The target is 5-carboxymethyl-2-hydroxymuconate isomerase from Pseudomonadota.

Target sequence: MPHIIVEYQEELADDEKVDVVLRTVHQSIADSGLFKANQIKTRAYPFRGFTNAGGSNPYIHIQARIKSGRNADNKKRLGEVILSGLTTLHIPASVITVEIIDMDRDSYGKYETK

Starting minibinder sequence: NPENEPQRFVLPSGEVIHRSAAELRARLAAARRKVAEDPGATELDRQRAALLESLVAEAEEQLRRQ

Computed backbone of the complex, before any changes:
């Protein structure tokens, strides 16, 4: 059950661009076959204040939170899929990073409404 | 002047926005200029413009029904 959290410097994207970014991430993961489309959740958070290497170059960082149990190759591939999808957009970020974070599988809770 | 009244749109991602037809037209005009005139325009800029075109069309259809 992947939760993809896109943290972006606010000047990199407005509402319409965020829509494009989130859909691109979703589709790239779905096309990879690593997860089914209905398992994928994406969201984005702007940040105003930042530093990057002591300067002011805007960037994007992505937390890909998944239930534990995937092997290292799968996790590496997930990160590569997300980055590859975003490179097609040519976003003017100085860097885009992704980290894969295991969520505790045994304590992960879910409630679905009808 | 209904062109200035905000309408509700659900973007393909599920994002909900509230914008008037007049605001969407202004955003589309700027997006078109960016894509047409800026050699640095990106694929993200082009896809943003495409989304705005669909939103303006949706807003104009709503106005015609009034």
């Amino acid at each position: 059950m992947p939760h993809i959290i896109v943290e972006y410097q606010e000047e990199l994207a407005d509402d319409e661009k965020v829509d494009v970014v989130l859909r691109t991430v979703h589709q790239s993961i779905a096309d990879s076959g690593l997860f089914k489309a209905n398992q994928i959740k994406t969201r984005a958070y702007p940040f105003r204040g930042f530093t990057n290497a002591g300067g002011s170059n805007p960037y994007i960082h992505i937390q890909a939170r998944i239930k534990s149990g995937r092997n290292a190759d799968n996790k590496k591939r997930l990160g590569e899929v997300i980055l590859s999808g975003l490179t097609t957009l040519h976003i003017p970020a100085s860097v885009i990073t992704v980290e894969i974070i295991d969520m505790d599988r045994d304590s992960y809770g879910k409630y679905e409404t009808k | 002047n209904p062109e200035n009244e905000p309408q509700r749109f659900v973007l393909p991602s599920g994002e909900v926005i509230h914008r008037s037809a007049a605001e969407l037209r202004a955003r589309l005009a700027a997006a078109r200029r960016k894509v047409a005139e800026d050699p640095g325009a990106t694929e993200l800029d082009r896809q943003r413009a495409a989304l705005l075109e669909s939103l303006v069309a949706e807003a104009e259809e709503q106005l015609r029904r009034q």

Nothing was tested at the bench, so all structures and effects on binding are a model's predictions.

The first variant carried the binder swaps L11P and L44F, and it came out behind the starting design in the prediction. In the binder's second helix, F44 kept the leucine's contacts with target K17, V20, L89 and I91 and added V21 and P92. P11 still lay against target D19, but nearby binder P12 lost target R23, and binder E15 lost target D15. Proline lacks a backbone NH and may have distorted the first strand, though the swaps were not tried separately. The starting design remained the reference, the best so far, on which each variant was built.

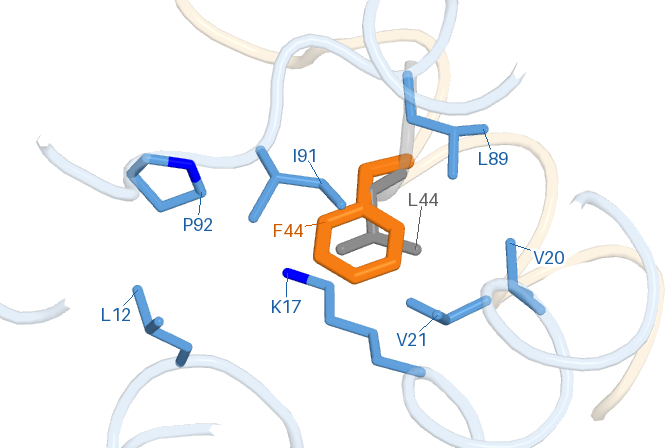
L44F near target K17, V20, V21, L89, I91 and P92, with the old side chain in gray, the new one in orange and target residues in blue. Only one of the repeated predictions is pictured each time, with dashes for its possible hydrogen bonds; the description keeps to bonds found in a majority of the models.

F9I, in the binder's first strand, was predicted to be beneficial and became part of the reference. Neither side chain made steady contact with the target, so the contacts do not explain the gain. Isoleucine favors strands and might have supported the binder's own fold.

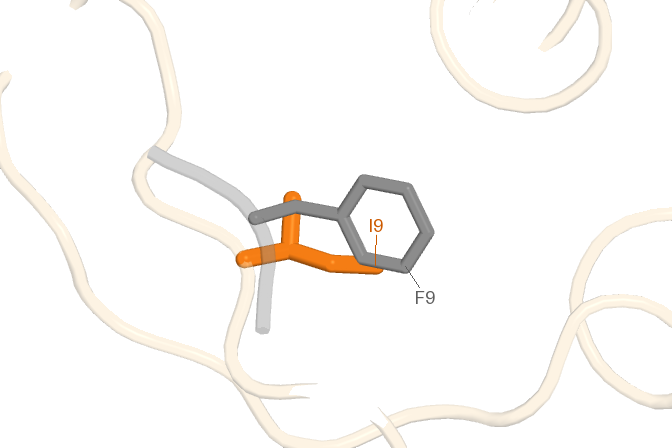
F9I, with no target residue near enough to be drawn.

Combining T42E with L51E brought a large predicted loss. The binder's loop residue T42 had rested on target H90, and its helical L51 on target E16 and D19, but the model could not place this variant with confidence. A glutamate at 51 would face those acidic side chains, making repulsion a plausible cause.

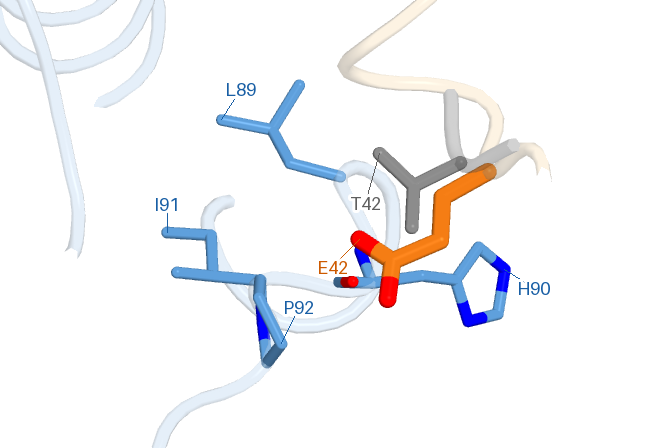
T42E overlaid on the reference pose, beside target L89, H90, I91 and P92.

L11F, E15D and Q47M together came out far behind in the prediction. In the reference, binder L11 touched target D19, binder E15 sat close to the like-charged target D15, and binder Q47 lay on target V20. Aspartate preserved the unfavorable charge at 15, while phenylalanine added bulk at 11. No reliable bound arrangement emerged to show which swap mattered.

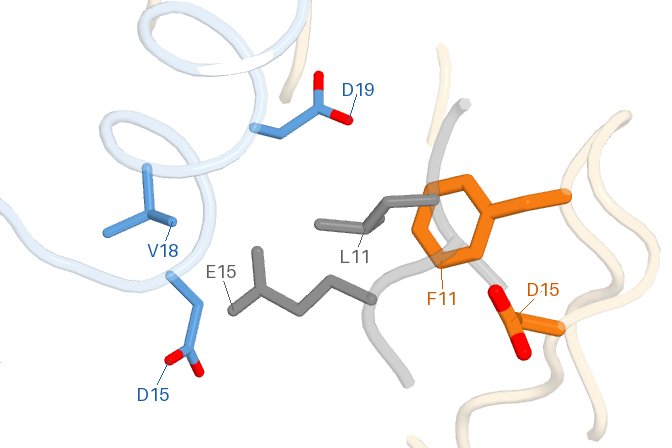
E15D and L11F overlaid on the reference pose, near target D15, V18 and D19.

The variant with E15Y, E43D and Q47Y was predicted to be strongly deleterious. Binder E43, at the start of the second helix, had leaned on target T88 and L89, and the new docking was too uncertain to read. Removing the charge at binder position 15 was evidently not enough here, perhaps because tyrosine fitted poorly there or against target V20.

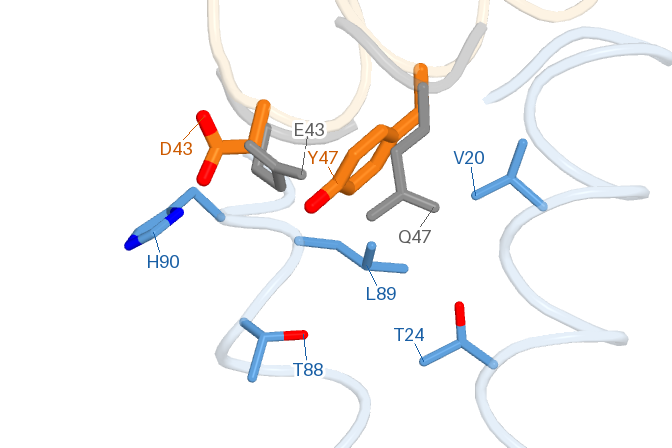
E43D and Q47Y with target V20, T24, T88, L89 and H90.

A large predicted loss followed from L44K with Q47D, and the binder's placement was again doubtful. Binder L44 had nestled among target V20, L89, I91 and K17, with binder Q47 also covering V20. Both swaps brought charge to a mostly nonpolar patch, where shedding water would probably be costly.

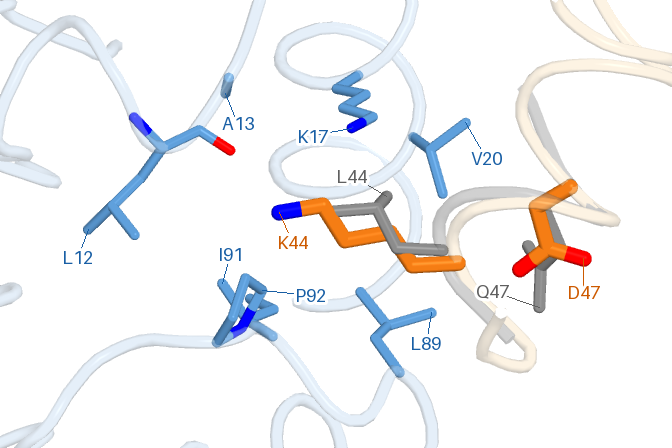
L44K and Q47D overlaid on the reference pose, among target K17, V20, L89, I91 and P92.

On its own, E43P was predicted to be neutral and was not kept. The proline retained the contacts with target T88 and L89 and added H90, while binder L44 lost touch with target I91. Proline is often tolerated at the start of a helix, and the glutamate's charge appeared dispensable.

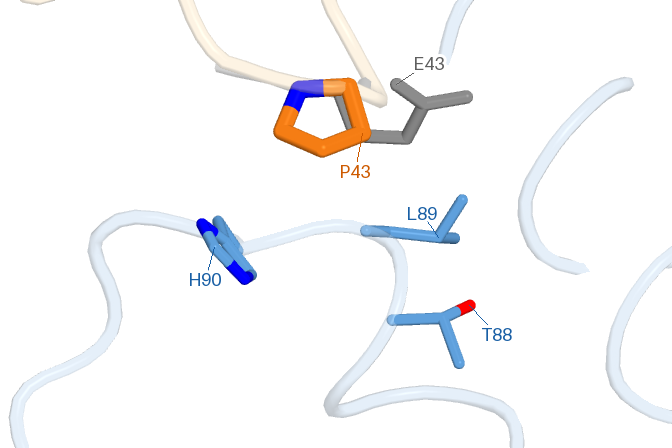
E43P beside target T88, L89 and H90.

P12E, I17V and E43S jointly fell far behind the reference in the prediction. Binder E12 kept the proline's contact with target R23, adding a salt bridge to it and a backbone hydrogen bond to target D19. Binder V17 still touched target D15, and binder S43 hydrogen-bonded to the backbone of target T88. These attractive contacts do not account for the loss, although removing proline may have loosened the binder's loop.

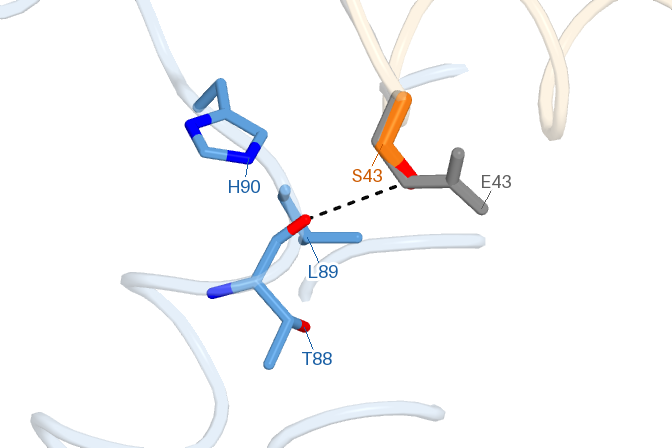
E43S beside target T88, L89 and H90.

Pairing R27H with R48Y was predicted to be highly deleterious. Binder R27, in the first helix, had formed salt bridges with target D14 and E16. Binder R48, in the second, had bridged to target D14 and lain along E16 and K17. The variant had no dependable docking, plausibly because so much positive charge was withdrawn from an acidic surface.

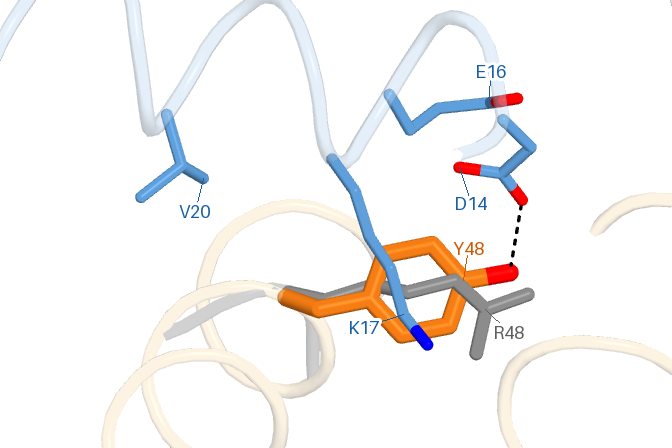
R48Y facing target D14, E16, K17 and V20.

N4L, E15M and E43P together gave a predicted gain, and all three entered the reference. In the binder's second strand, M15 removed the like-charge pairing with target D15, kept touching that residue and reached target V18. Binder P43 sat on target L89 and H90, while loop position 4 had no lasting target contact before or after. Since E43P alone had been neutral, methionine offered the likeliest explanation, though a contribution from N4L could not be excluded.

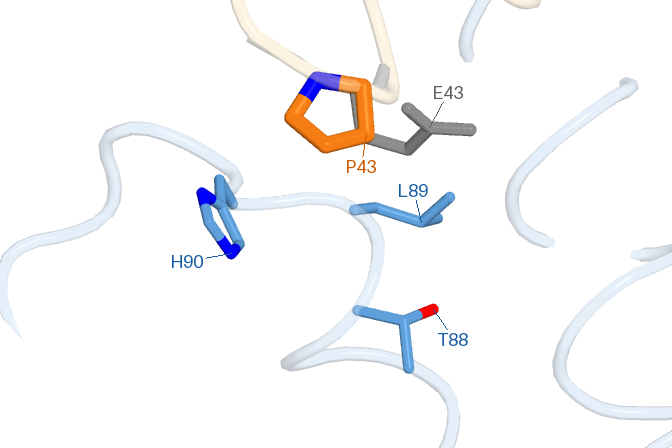
E43P next to target T88, L89 and H90.

With Q47M and L51F, the design came out far behind in the prediction. Binder M47 kept target V20 and added L89, binder F51 touched target E16 and D19 as leucine had, and binder R48 gained a salt bridge to target E16. The contacts leave the loss unexplained, and a longer set of partners clearly did not guarantee a better design.

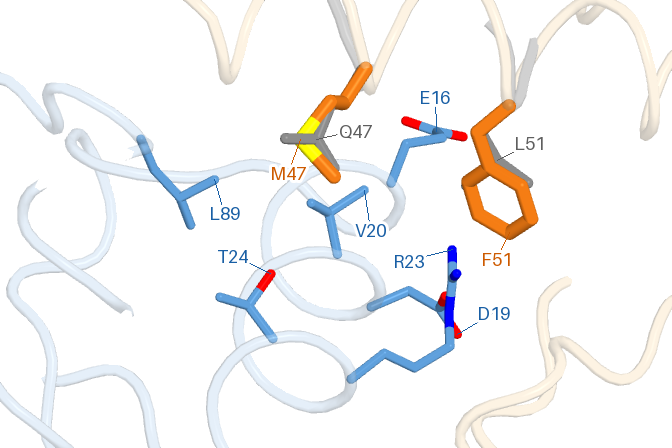
L51F and Q47M near target E16, D19, V20, R23 and L89.

The combination of I17V, R19Y and L44Y was predicted to be neutral, so the reference stood. Binder V17 stayed on target D15. On the same strand, Y19 exchanged the arginine's salt bridges with target D15 and E16 for a hydrogen bond to D15, while binder R48 picked up a bridge to E16. Binder Y44 gave up target V20 but reached V21 and P92 and hydrogen-bonded to the backbone of target L12. Gains at one site may have offset losses at the other.

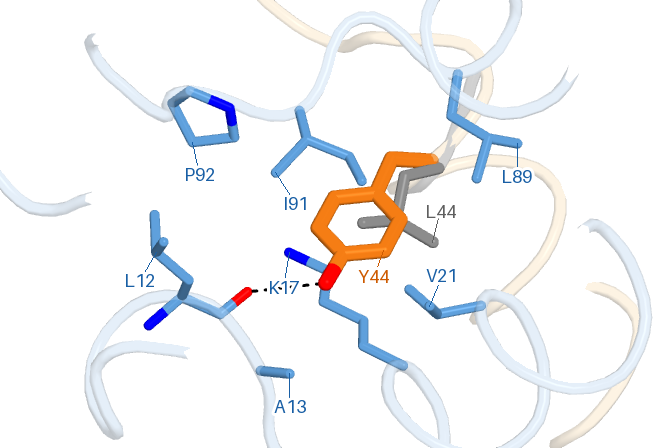
L44Y among target L12, A13, K17, V21, L89, I91 and P92.

T42S left the prediction essentially level and was not adopted. Where the binder's threonine had rested on target H90, serine only grazed L89 and H90. The threonine's methyl group therefore seemed to contribute little.

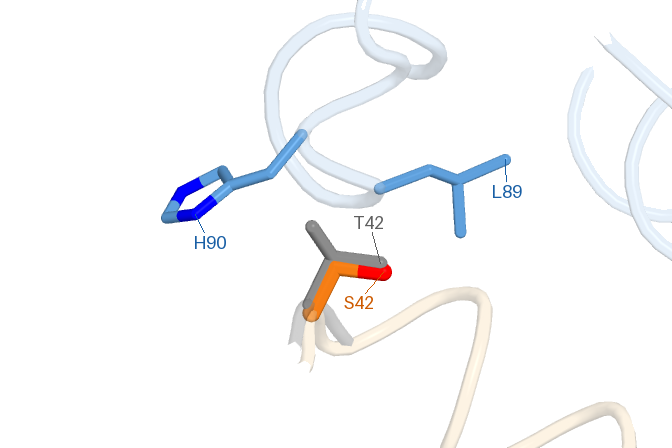
T42S beside target L89 and H90.

D45E with L51N produced a large predicted loss. In the binder's second helix, D45 had formed a salt bridge with target K17, and L51 had covered target E16 and D19. The model found no trustworthy placement for the variant. Glutamate preserved the charge at 45, so suspicion fell more on the polar asparagine, although the longer acid might also have fitted badly.

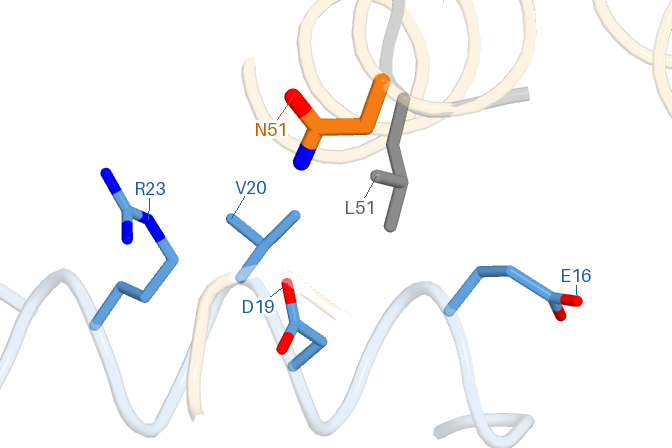
L51N near target E16, D19, V20 and R23.

R27N and L44W came out ahead in the prediction, and this variant became the reference. Binder N27 gave up the salt bridges to target D14 and E16 and made no steady contact in return. Binder W44 kept all of the leucine's partners and its backbone hydrogen bond with target L89, extended to target A13, V21 and P92, and hydrogen-bonded to the backbone of target K17. Binder S13 also gained target L22.

Tryptophan probably drove the gain by combining broad nonpolar contact with a hydrogen bond, although it was never tried alone. Unlike phenylalanine it could donate such a bond from its ring, and unlike tyrosine it held on to target V20. That binder R27 could be spared also suggested that R48Y had been the costlier half of the earlier arginine pair.

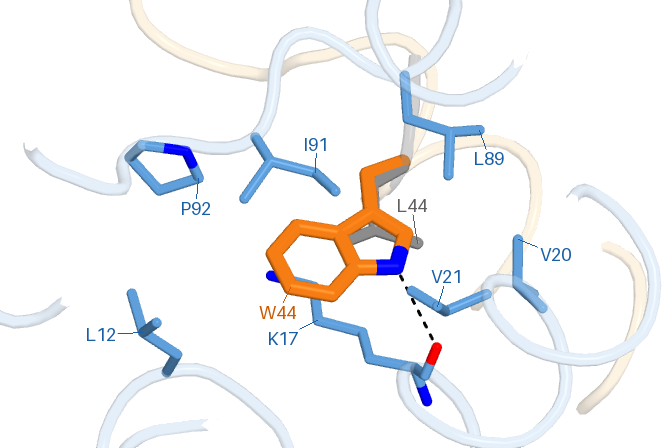
L44W among target L12, K17, V20, V21, L89, I91 and P92.

M15F, D45Y and R48K were together predicted to be strongly deleterious, leaving the binder's position unresolved. Binder M15 had touched target D15 and V18, while binder D45 and R48 had formed salt bridges with target K17 and D14, respectively. Tyrosine removed the acid, lysine kept the positive charge but shortened its reach, and phenylalanine replaced a flexible chain with a rigid ring. Any of these could have contributed.

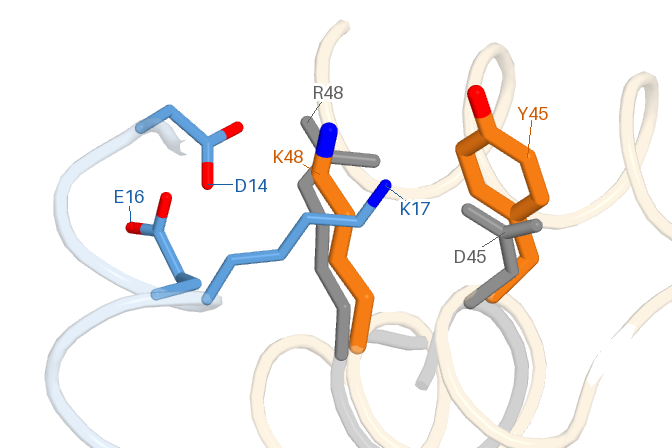
R48K and D45Y overlaid on the reference pose, facing target D14, E16 and K17.

The best design overall carried N4L, F9I, E15M, R27N, E43P and L44W. It came out far ahead of the start in the prediction, with a confidently modelled interface.

Final sequence: NPELEPQRIVLPSGMVIHRSAAELRANLAAARRKVAEDPGATPWDRQRAALLESLVAEAEEQLRRQ

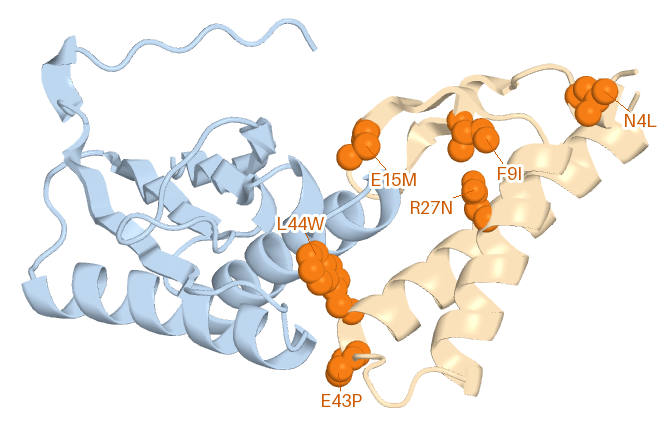
The whole final complex, with the target in pale blue, the binder in pale orange and side chains that differ from the start as orange spheres.

On this target, the predictions favored an anchor at binder position 44, best supplied by tryptophan, in the pocket around target K17, V20, V21, L89, I91 and P92. Around it, they favored complementary charges, with binder R19 and R48 facing the acidic target stretch from D14 to E16, and binder D45 facing target K17. Uncharged, flexible methionine suited binder position 15, beside target D15 and V18. Binder L11, P12 and S13 held the edge along target D19 and R23, and isoleucine was preferred at position 9, away from the interface.

The predictions also favored keeping binder Q47 and L51, since every variant that altered either fell far behind, though always alongside other swaps. Binder positions 42 and 43 tolerated serine and proline, respectively. The changes to avoid, as far as combined swaps could show, were charge in the nonpolar pocket, acids facing the target's acids, proline at binder position 11, and replacement of binder D45 or R48.